# A nanobody against a Chloroflexota four helix bundle protein

Target, a four helix bundle protein from unclassified Chloroflexota (possibly one domain of it): MGQALAPPQKAIHSYEDIEAFQRAMTLLKPIHELALSLPDYERFDLASQMRRACKSIPANIAEGYGKKRSAKDFRSYLANALGSTNELLVHLQIAQSLGYIKVEESETLIDDYRIVGKQLTRLMERWR

Starting nanobody (VHH): QVQLQESGGGLVQPGGSLRLSCAASGFSLLFRAIGWFRQAPGKEREFVAASYGFSVFTNYADSVKGRFTISTDNAKNTVYLQMNSLNSGDTAVYYCAAGRNASGPLTGPSDAKYWGQGTQVTVSS

Predicted structure:
């Protein structure tokens, strides 16, 4: 019996069907535009770290899906994606703390990535 | 002070075209899903189209696919709805709506955090 708090997901036939993957993909452009808006001295520091972290999330989901015959292997890659999600949440908090972006604007993206994190956690819990 | 201001509605003949605009202030389209809903007299407000990530991803109601195109202009912080091949079923008040975050979904009225005042589109038959 399903015990999920959210509605059942659609059948998964490809990594592209995974909700966390879809959501992470929609966020790539917002993060890259935000990274572009940071001061020039951050281009190869915070901005670069943000760009790498946001791309790592969907990449790890897709790579893990390719190894899904092993639930342990899939969950390991999902944990890596979750790690990159948490890293990016910290980068958003740093950008806010340093005054690069407004509190109101950072809070929407932080909410987005918290949802990604919850979706990754739920997928890891359900994949046996 | 989030504000959404629609414009571009009007009277049009069947088969005609209109372009709606919605200028956003108080937030950047970078941070919120943005889209269009419509409400015909006596009916529930229904989803029309949504844009995510500056139109990198878009979604449309089945009834408008192939006829309507959503787009954004980042410099003007504005979303557009190009409506082609209009028919009497498209007559409605069209509302611009902004979501609670950037990734949505923005496909039902409860998904919207902010609404514009609406602009009337009338397709004469």
């Amino acid at each position: 019996m399903g015990q999920a708090l959210a509605p059942p997901q659609k059948a998964i036939h490809s990594y592209e069907d995974i909700e966390a993957f879809q959501r992470a993909m929609t966020l790539l452009k917002p993060i890259h535009e935000l990274a572009l808006s940071l001061p020039d001295y951050e281009r190869f520091d915070l901005a670069s770290q943000m760009r790498r972290a946001c791309k790592s999330i969907p990449a790890n989901i897709a790579e893990g899906y390719g190894k899904k015959r092993s639930a342990k292997d899939f969950r390991s890659y999902l944990a890596n994606a979750l790690g990159s999600t948490n890293e990016l949440l910290v980068h958003l908090q740093i950008a806010q703390s340093l005054g690069y972006i407004k509190v109101e604007e950072s809070e929407t993206l932080i909410d987005d990535y918290r949802i990604v994190g919850k979706q990754l956690t739920r997928l890891m819990e359900r994949w046996r | 002070q989030v504000q959404l201001q629609e414009s571009g509605g009007g009277l049009v003949q069947p088969g005609g075209s209109l372009r709606l605009s919605c200028a956003a202030s108080g937030f950047s389209l970078l941070f919120r899903a943005i889209g269009w809903f419509r409400q015909a007299p006596g009916k529930e407000r229904e989803f029309v189209a949504a844009s995510y990530g500056f139109s990198v991803f878009t979604n449309y109601a089945d009834s408008v696919k192939g006829r309507f195109t959503i787009s954004t202009d980042n410099a003007k912080n504005t979303v557009y709805l190009q409506m082609n091949s209009l028919n009497s079923g498209d007559t409605a008040v069209y509302y611009c709506a902004a979501g609670r975050n950037a990734s949505g979904p923005l496909t039902g009225p409860s998904d919207a955090k902010y609404w514009g005042q609406g602009t009337q589109v009338t397709v004469s038959s």

## The site

The site spans two helical stretches of the target, roughly Q22 to S37 and E104 to I115. In CDR1, binder L30 rests on target P30 and E33, and binder F31 on target L34, E105 and L109. In CDR2, binder F54 meets target K29 and E33, while binder F57 covers target M25 and T26. Binder residues 101 to 104, in CDR3, hydrogen-bond with target R23, D111 and D112.

Numbering is sequential along each chain rather than by an antibody scheme, and all replacements are in the binder. Every structure here is predicted, and each statement about binding comes from evaluating those models, not from measurement. The starting design serves as the current lead until a variant outperforms it.

## CDR3 and the neighbouring loops

The first variant combines R32->L and F57->R, and its predicted binding is far weaker. No reliable pose emerges. Binder R32 only grazes target T108 in the current lead, whereas F57 lies against target M25 and T26, a surface that may suit a ring better than a charge.

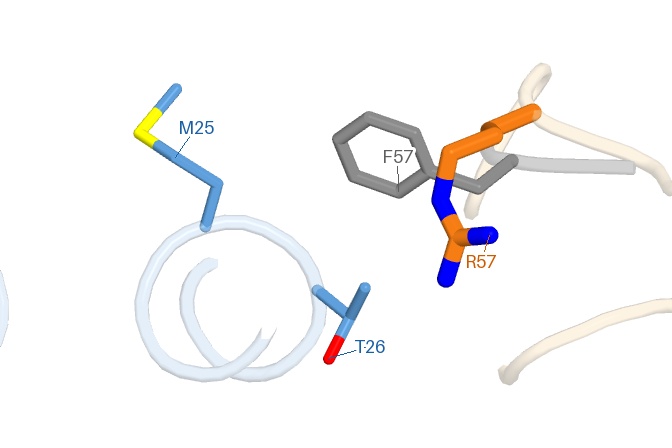
F57->R near target M25 and T26, overlaid on the current lead's pose, with the old side chain gray, the new one orange and target residues blue. In every panel, a dashed line is a polar contact in that particular model; only those that persist from model to model count as bonds in the text.

With R32->K and A102->M, the design underperforms badly in silico and cannot be placed with confidence. Binder A102 bonds to target D112 through its backbone, so a long side chain might crowd that close approach. Lysine keeps the charge at binder position 32 but offers fewer hydrogen-bond donors.

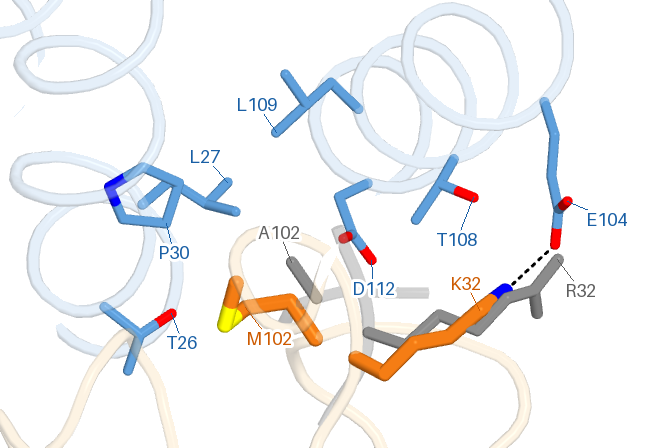
A102->M and R32->K, with target L27, P30, E104, T108 and D112.

A variant carrying V56->W and S103->Q is predicted to bind much worse. Binder V56 hardly reaches target K29, but S103 hydrogen-bonds to target R23 and D112 and touches L27. Glutamine may be too long for that arrangement, although without a dependable pose the bulky tryptophan is also suspect.

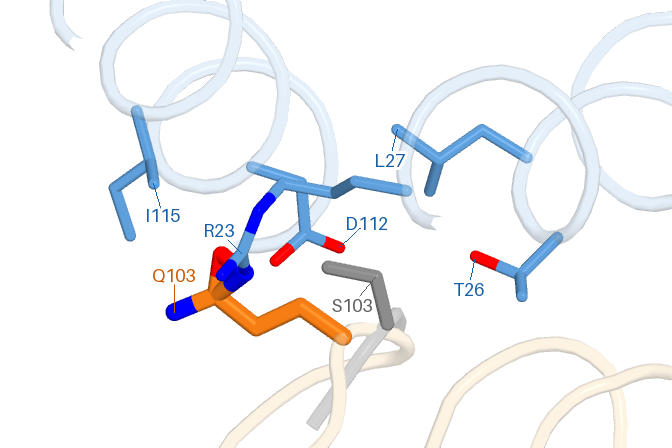
S103->Q among target R23, T26, L27, D112 and I115.

Combining R32->K, F57->Y, A102->L and S103->Q gives far weaker predicted binding. The placement is again uncertain. Both binder residues whose backbones bond to target D112 become larger, and the ring over target M25 gains a hydroxyl, so several causes are possible.

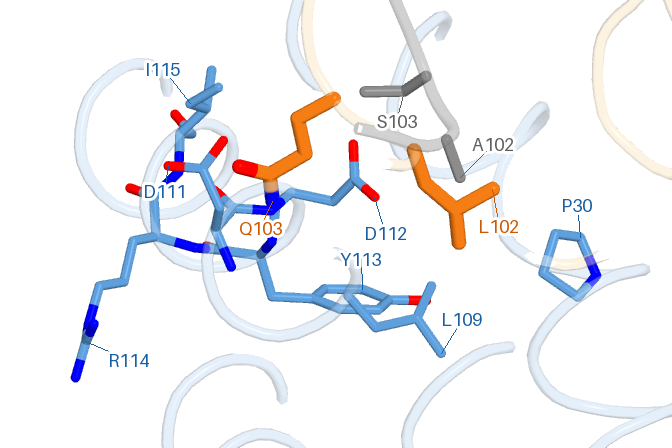
S103->Q and A102->L overlaid on the current lead's pose, near target P30, L109, D112 and I115.

## The aromatic contacts of CDR1 and CDR2

The pair F31->Y and A102->T underperforms in silico. Binder Y31 keeps target E105 and L109 but trades L34 for P30. Binder T102 retains the backbone bond to target D112, adds a side-chain bond to it and touches target L27 and P30, while binder S103 loses L27. Extra contacts need not mean a better predicted fit.

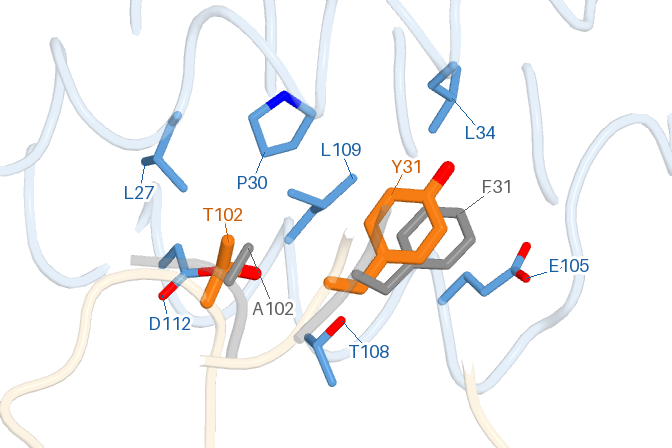
F31->Y and A102->T, with target L27, P30, L34, E105, L109 and D112.

For F57->H with N101->T, predicted binding is much weaker, and the complex has no trustworthy model. Histidine puts a more polar ring where the binder meets target M25 and T26. The shorter threonine may fail to reproduce binder N101's hydrogen bond to target D111.

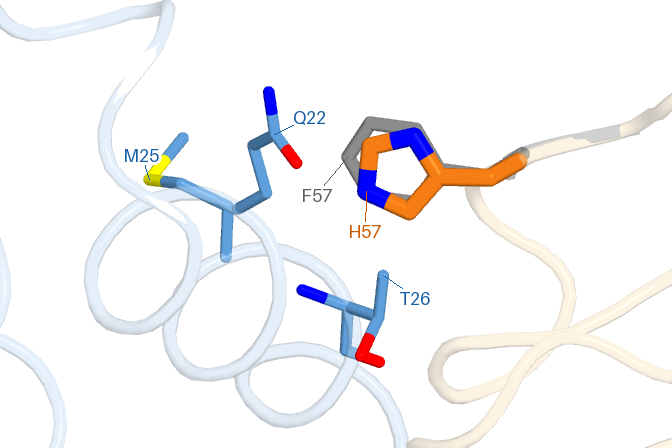
F57->H overlaid on the current lead's pose, beside target Q22, M25 and T26.

Next come L30->V, F31->D, F57->K and S103->K, which together are predicted to bind far worse. No convincing pose results, but the chemistry suggests clashes of charge: binder D31 would face acidic target E105, and binder K103 would approach basic target R23. The aromatic packing of binder positions 31 and 57 is removed too.

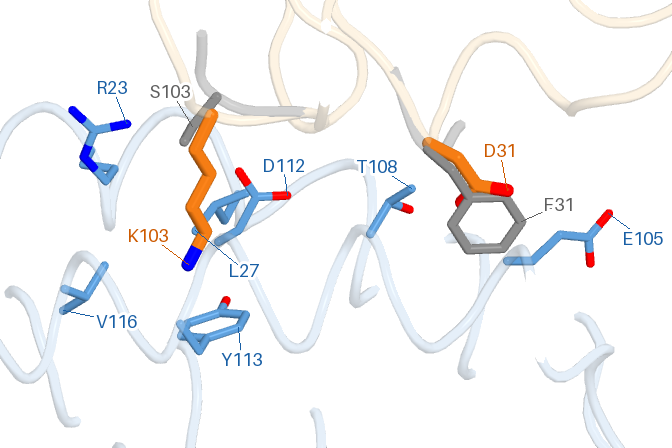
S103->K and F31->D overlaid on the current lead's pose, with target R23, L27, E105, T108 and D112.

Predicted binding is weaker with F31->I and F57->L. Binder I31 leaves target L34 and L109 and sits against E104, E105 and T108. Binder L57 keeps target T26 but loses M25, and binder F54 loses target E33. A new backbone bond from binder S103 to target R23 apparently does not compensate for the lost nonpolar packing.

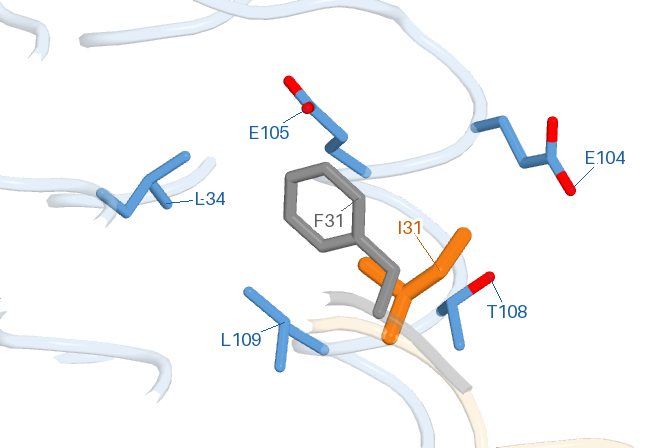
F31->I among target L34, E104, E105, T108 and L109.

The variant with L30->M, F31->L, R100->V and S103->T is predicted to bind worse. Binder M30 keeps leucine's contacts, and V100, like arginine, only brushes target T108. Binder T103 preserves serine's hydrogen bonds and adds packing on target T26 and D112. It also gains a backbone bond to target R23, while binder G104 loses its own. Binder L31 no longer reaches target L34, a possible source of the decline.

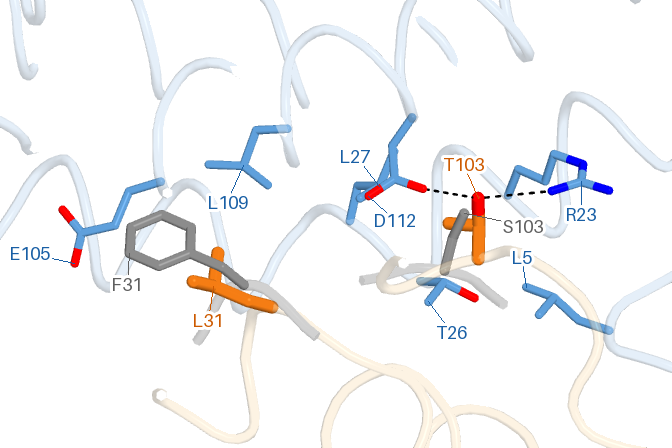
S103->T and F31->L, with target R23, T26, L27, E105, L109 and D112.

## The rim of the interface

R32->Q paired with G104->A underperforms by a wide margin in silico, leaving the pose unresolved. Binder G104 bonds to target R23 through its backbone, and alanine may restrict the shape that the loop can take there. Binder position 32 also loses its positive charge.

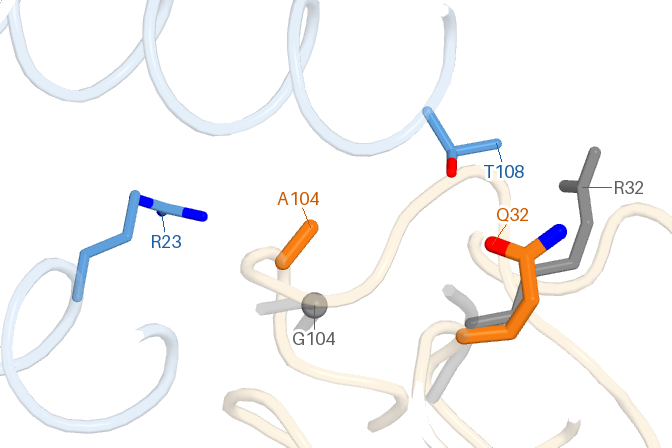
G104->A and R32->Q overlaid on the current lead's pose, near target R23 and T108.

With S28->R and L30->I, the variant outperforms in silico and becomes the current lead. Binder S28 has no stable contact, whereas R28 reaches target E33 and forms a salt bridge. Binder I30 keeps target P30 and exchanges E33 for K29. Binder F31 gains target P30 and binder V56 gains target M25 and T26, while binder F54 loses E33 and F57 loses M25. The charge pair is a plausible benefit, though neither replacement is tested alone.

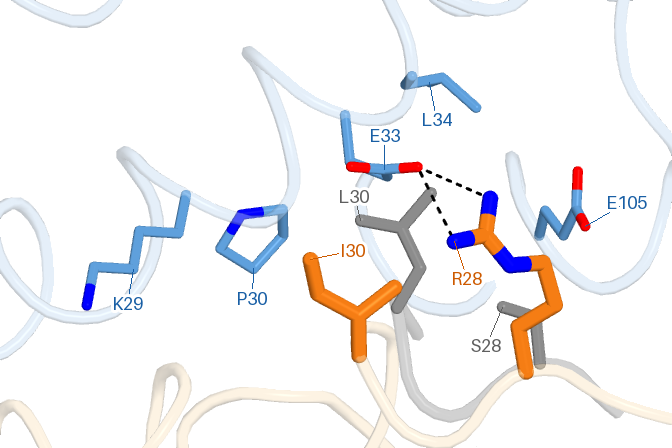
L30->I and S28->R, with target K29, P30, E33, L34 and E105.

On this background, I30->W, F57->T, N101->R and T107->M make predicted binding far weaker. The binder cannot be positioned reliably. Tryptophan may be too large against target K29 and P30, threonine removes the ring from target Q22 and T26, and arginine replaces the short amide bonded to target D111. Binder T107 makes only a glancing contact with target M1.

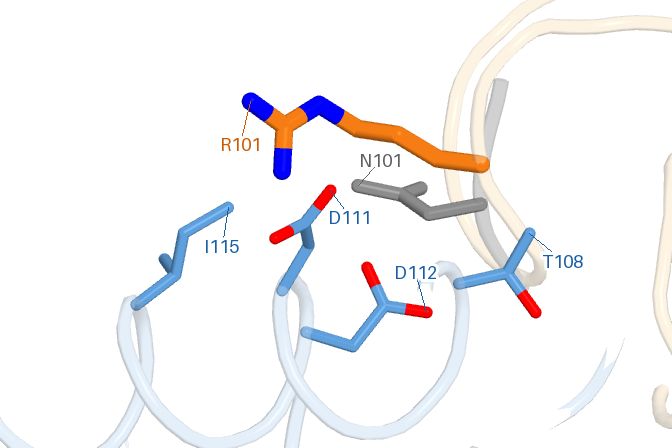
N101->R near target T108, D111, D112 and I115.

F31->Y together with F54->G is predicted to bind better, and both replacements pass into the current lead. Binder Y31 keeps the packing on target P30, L34, E105 and L109 and adds a hydrogen bond to the L34 backbone. Binder position 54 only skims target K29 before and after, so its ring seems dispensable. Binder V56 gains K29, and R28 loses its packing on target E33. In the earlier variant with A102->T, tyrosine misses L34, which suggests that its value depends on the surrounding residues.

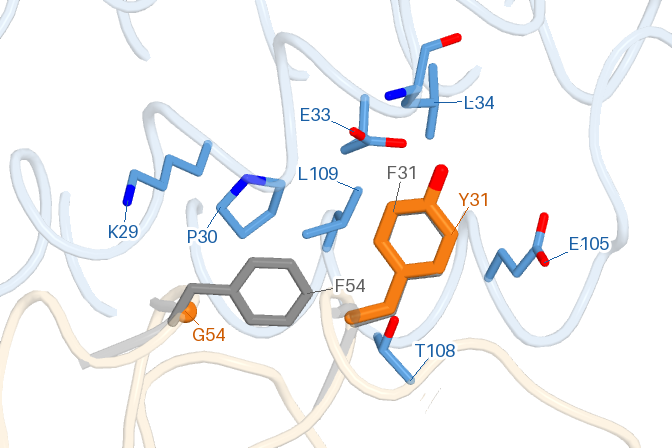
F31->Y and F54->G, with target K29, P30, L34, E105 and L109.

## The polar contacts of CDR3 and CDR1

The replacements A102->Y and S103->L are predicted to bind much worse. Both keep their backbone bonds to target D112 and add packing, but leucine cannot make serine's side-chain bonds to target R23 and D112. CDR1 appears displaced: binder R28 loses its salt bridge and I30 loses target K29 and P30, while binder Y31 and R32 gain polar contacts with target E104, E107 and T108. The added bulk may be shifting the binder.

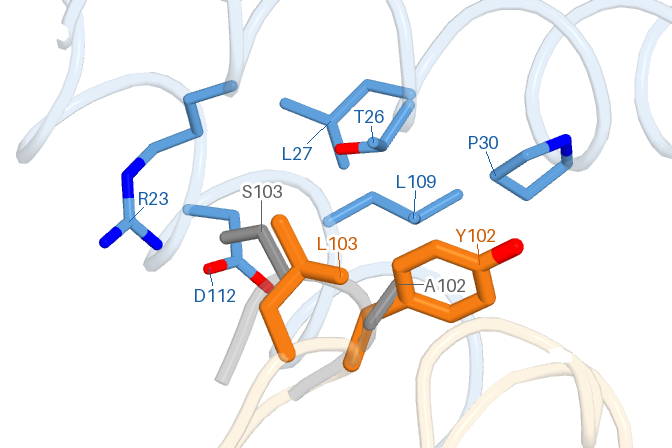
S103->L and A102->Y, with target R23, T26, L27, P30, L109 and D112.

Predicted binding is far weaker for Y31->N with R32->K, and no pose is credible. Asparagine is probably too small and polar to span target P30, L34, E105 and L109. In the current lead, binder R32 forms a salt bridge with target E104, which lysine may not reproduce.

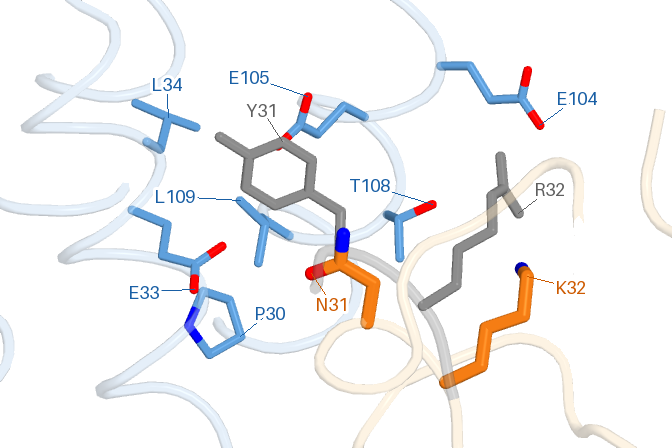
Y31->N and R32->K, with target P30, L34, E104, E105 and L109.

A variant with S55->D, V56->F, R100->K and S103->T outperforms in silico and takes over as the current lead. Binder T103 keeps the hydrogen bonds to target R23 and D112 and extends its packing to T26 and D112. Binder F56 covers target M25 and T26, where valine meets T26 and K29, and binder G54 gains a backbone bond to K29. Binder Y52 loses target T26, and G104 loses its bond to R23. Binder D55 and K100 make little or no contact. Since S103->T also appears in a variant that underperforms, it cannot take the credit alone.

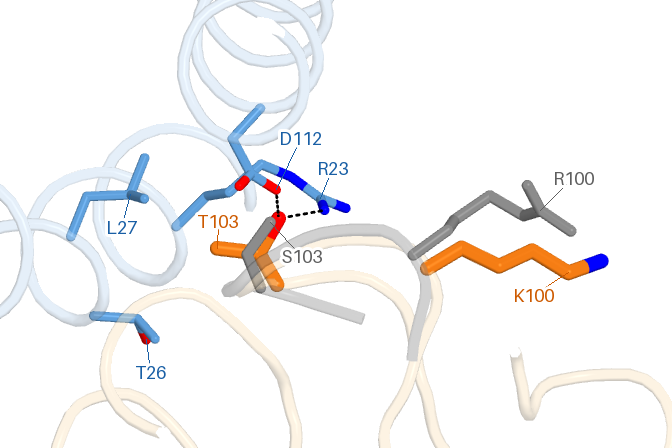
S103->T and R100->K, with target R23, T26, L27 and D112.

With I30->T and N101->D, the design is predicted to bind far worse. Binder D101 loses the hydrogen bond to target D111 and places a negative charge near target D112, a likely repulsion. Binder T30 gains a hydrogen bond to target E33 but packs only against P30. Binder Y31 also loses target L34, F56 loses target T26, and framework N74 loses its bond to E33.

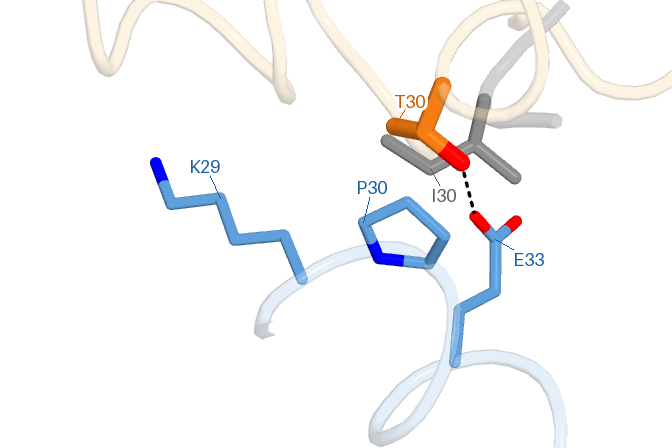
I30->T beside target K29, P30 and E33.

## The whole interface

The best design carries S28->R, L30->I, F31->Y, F54->G, S55->D, V56->F, R100->K and S103->T. Its interface is modelled with confidence, and its predicted binding is far stronger than that of the starting design.

Final sequence: QVQLQESGGGLVQPGGSLRLSCAASGFRLIYRAIGWFRQAPGKEREFVAASYGGDFFTNYADSVKGRFTISTDNAKNTVYLQMNSLNSGDTAVYYCAAGKNATGPLTGPSDAKYWGQGTQVTVSS

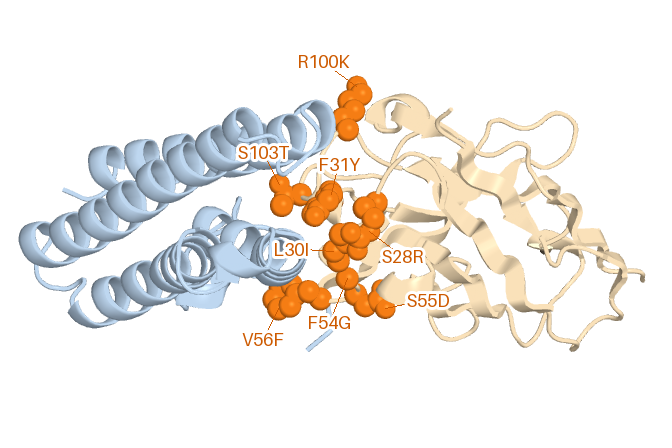
The final complex, with the target pale blue, the binder pale orange and side chains that differ from the start as orange spheres.

Every variant changes several residues, so preferences at single positions are inferences. The predictions favor an aromatic ring at binder position 31, reaching target P30, L34, E105 and L109, beside an aliphatic residue such as I30. They also favor a ring over target M25 and T26, supplied first by binder F57 and finally by F56. Binder position 54 can be as small as glycine.

The target's acidic rim suits positive partners in these models: binder R28 pairs with target E33, and binder R32 and K113 with target E104. Binder N74 and Y114 add hydrogen bonds to target E33 and E104, respectively. Against target R23, D111 and D112, the predictions favor compact, neutral CDR3 residues: N101, A102, serine or threonine at 103, and G104.

The changes to avoid, judging by the predictions, are bulk at binder positions 102 and 103, acidic side chains at 31 or 101, and loss of the ring at 31. Every variant that replaces binder R32 or F57 also underperforms in silico, so both are worth retaining.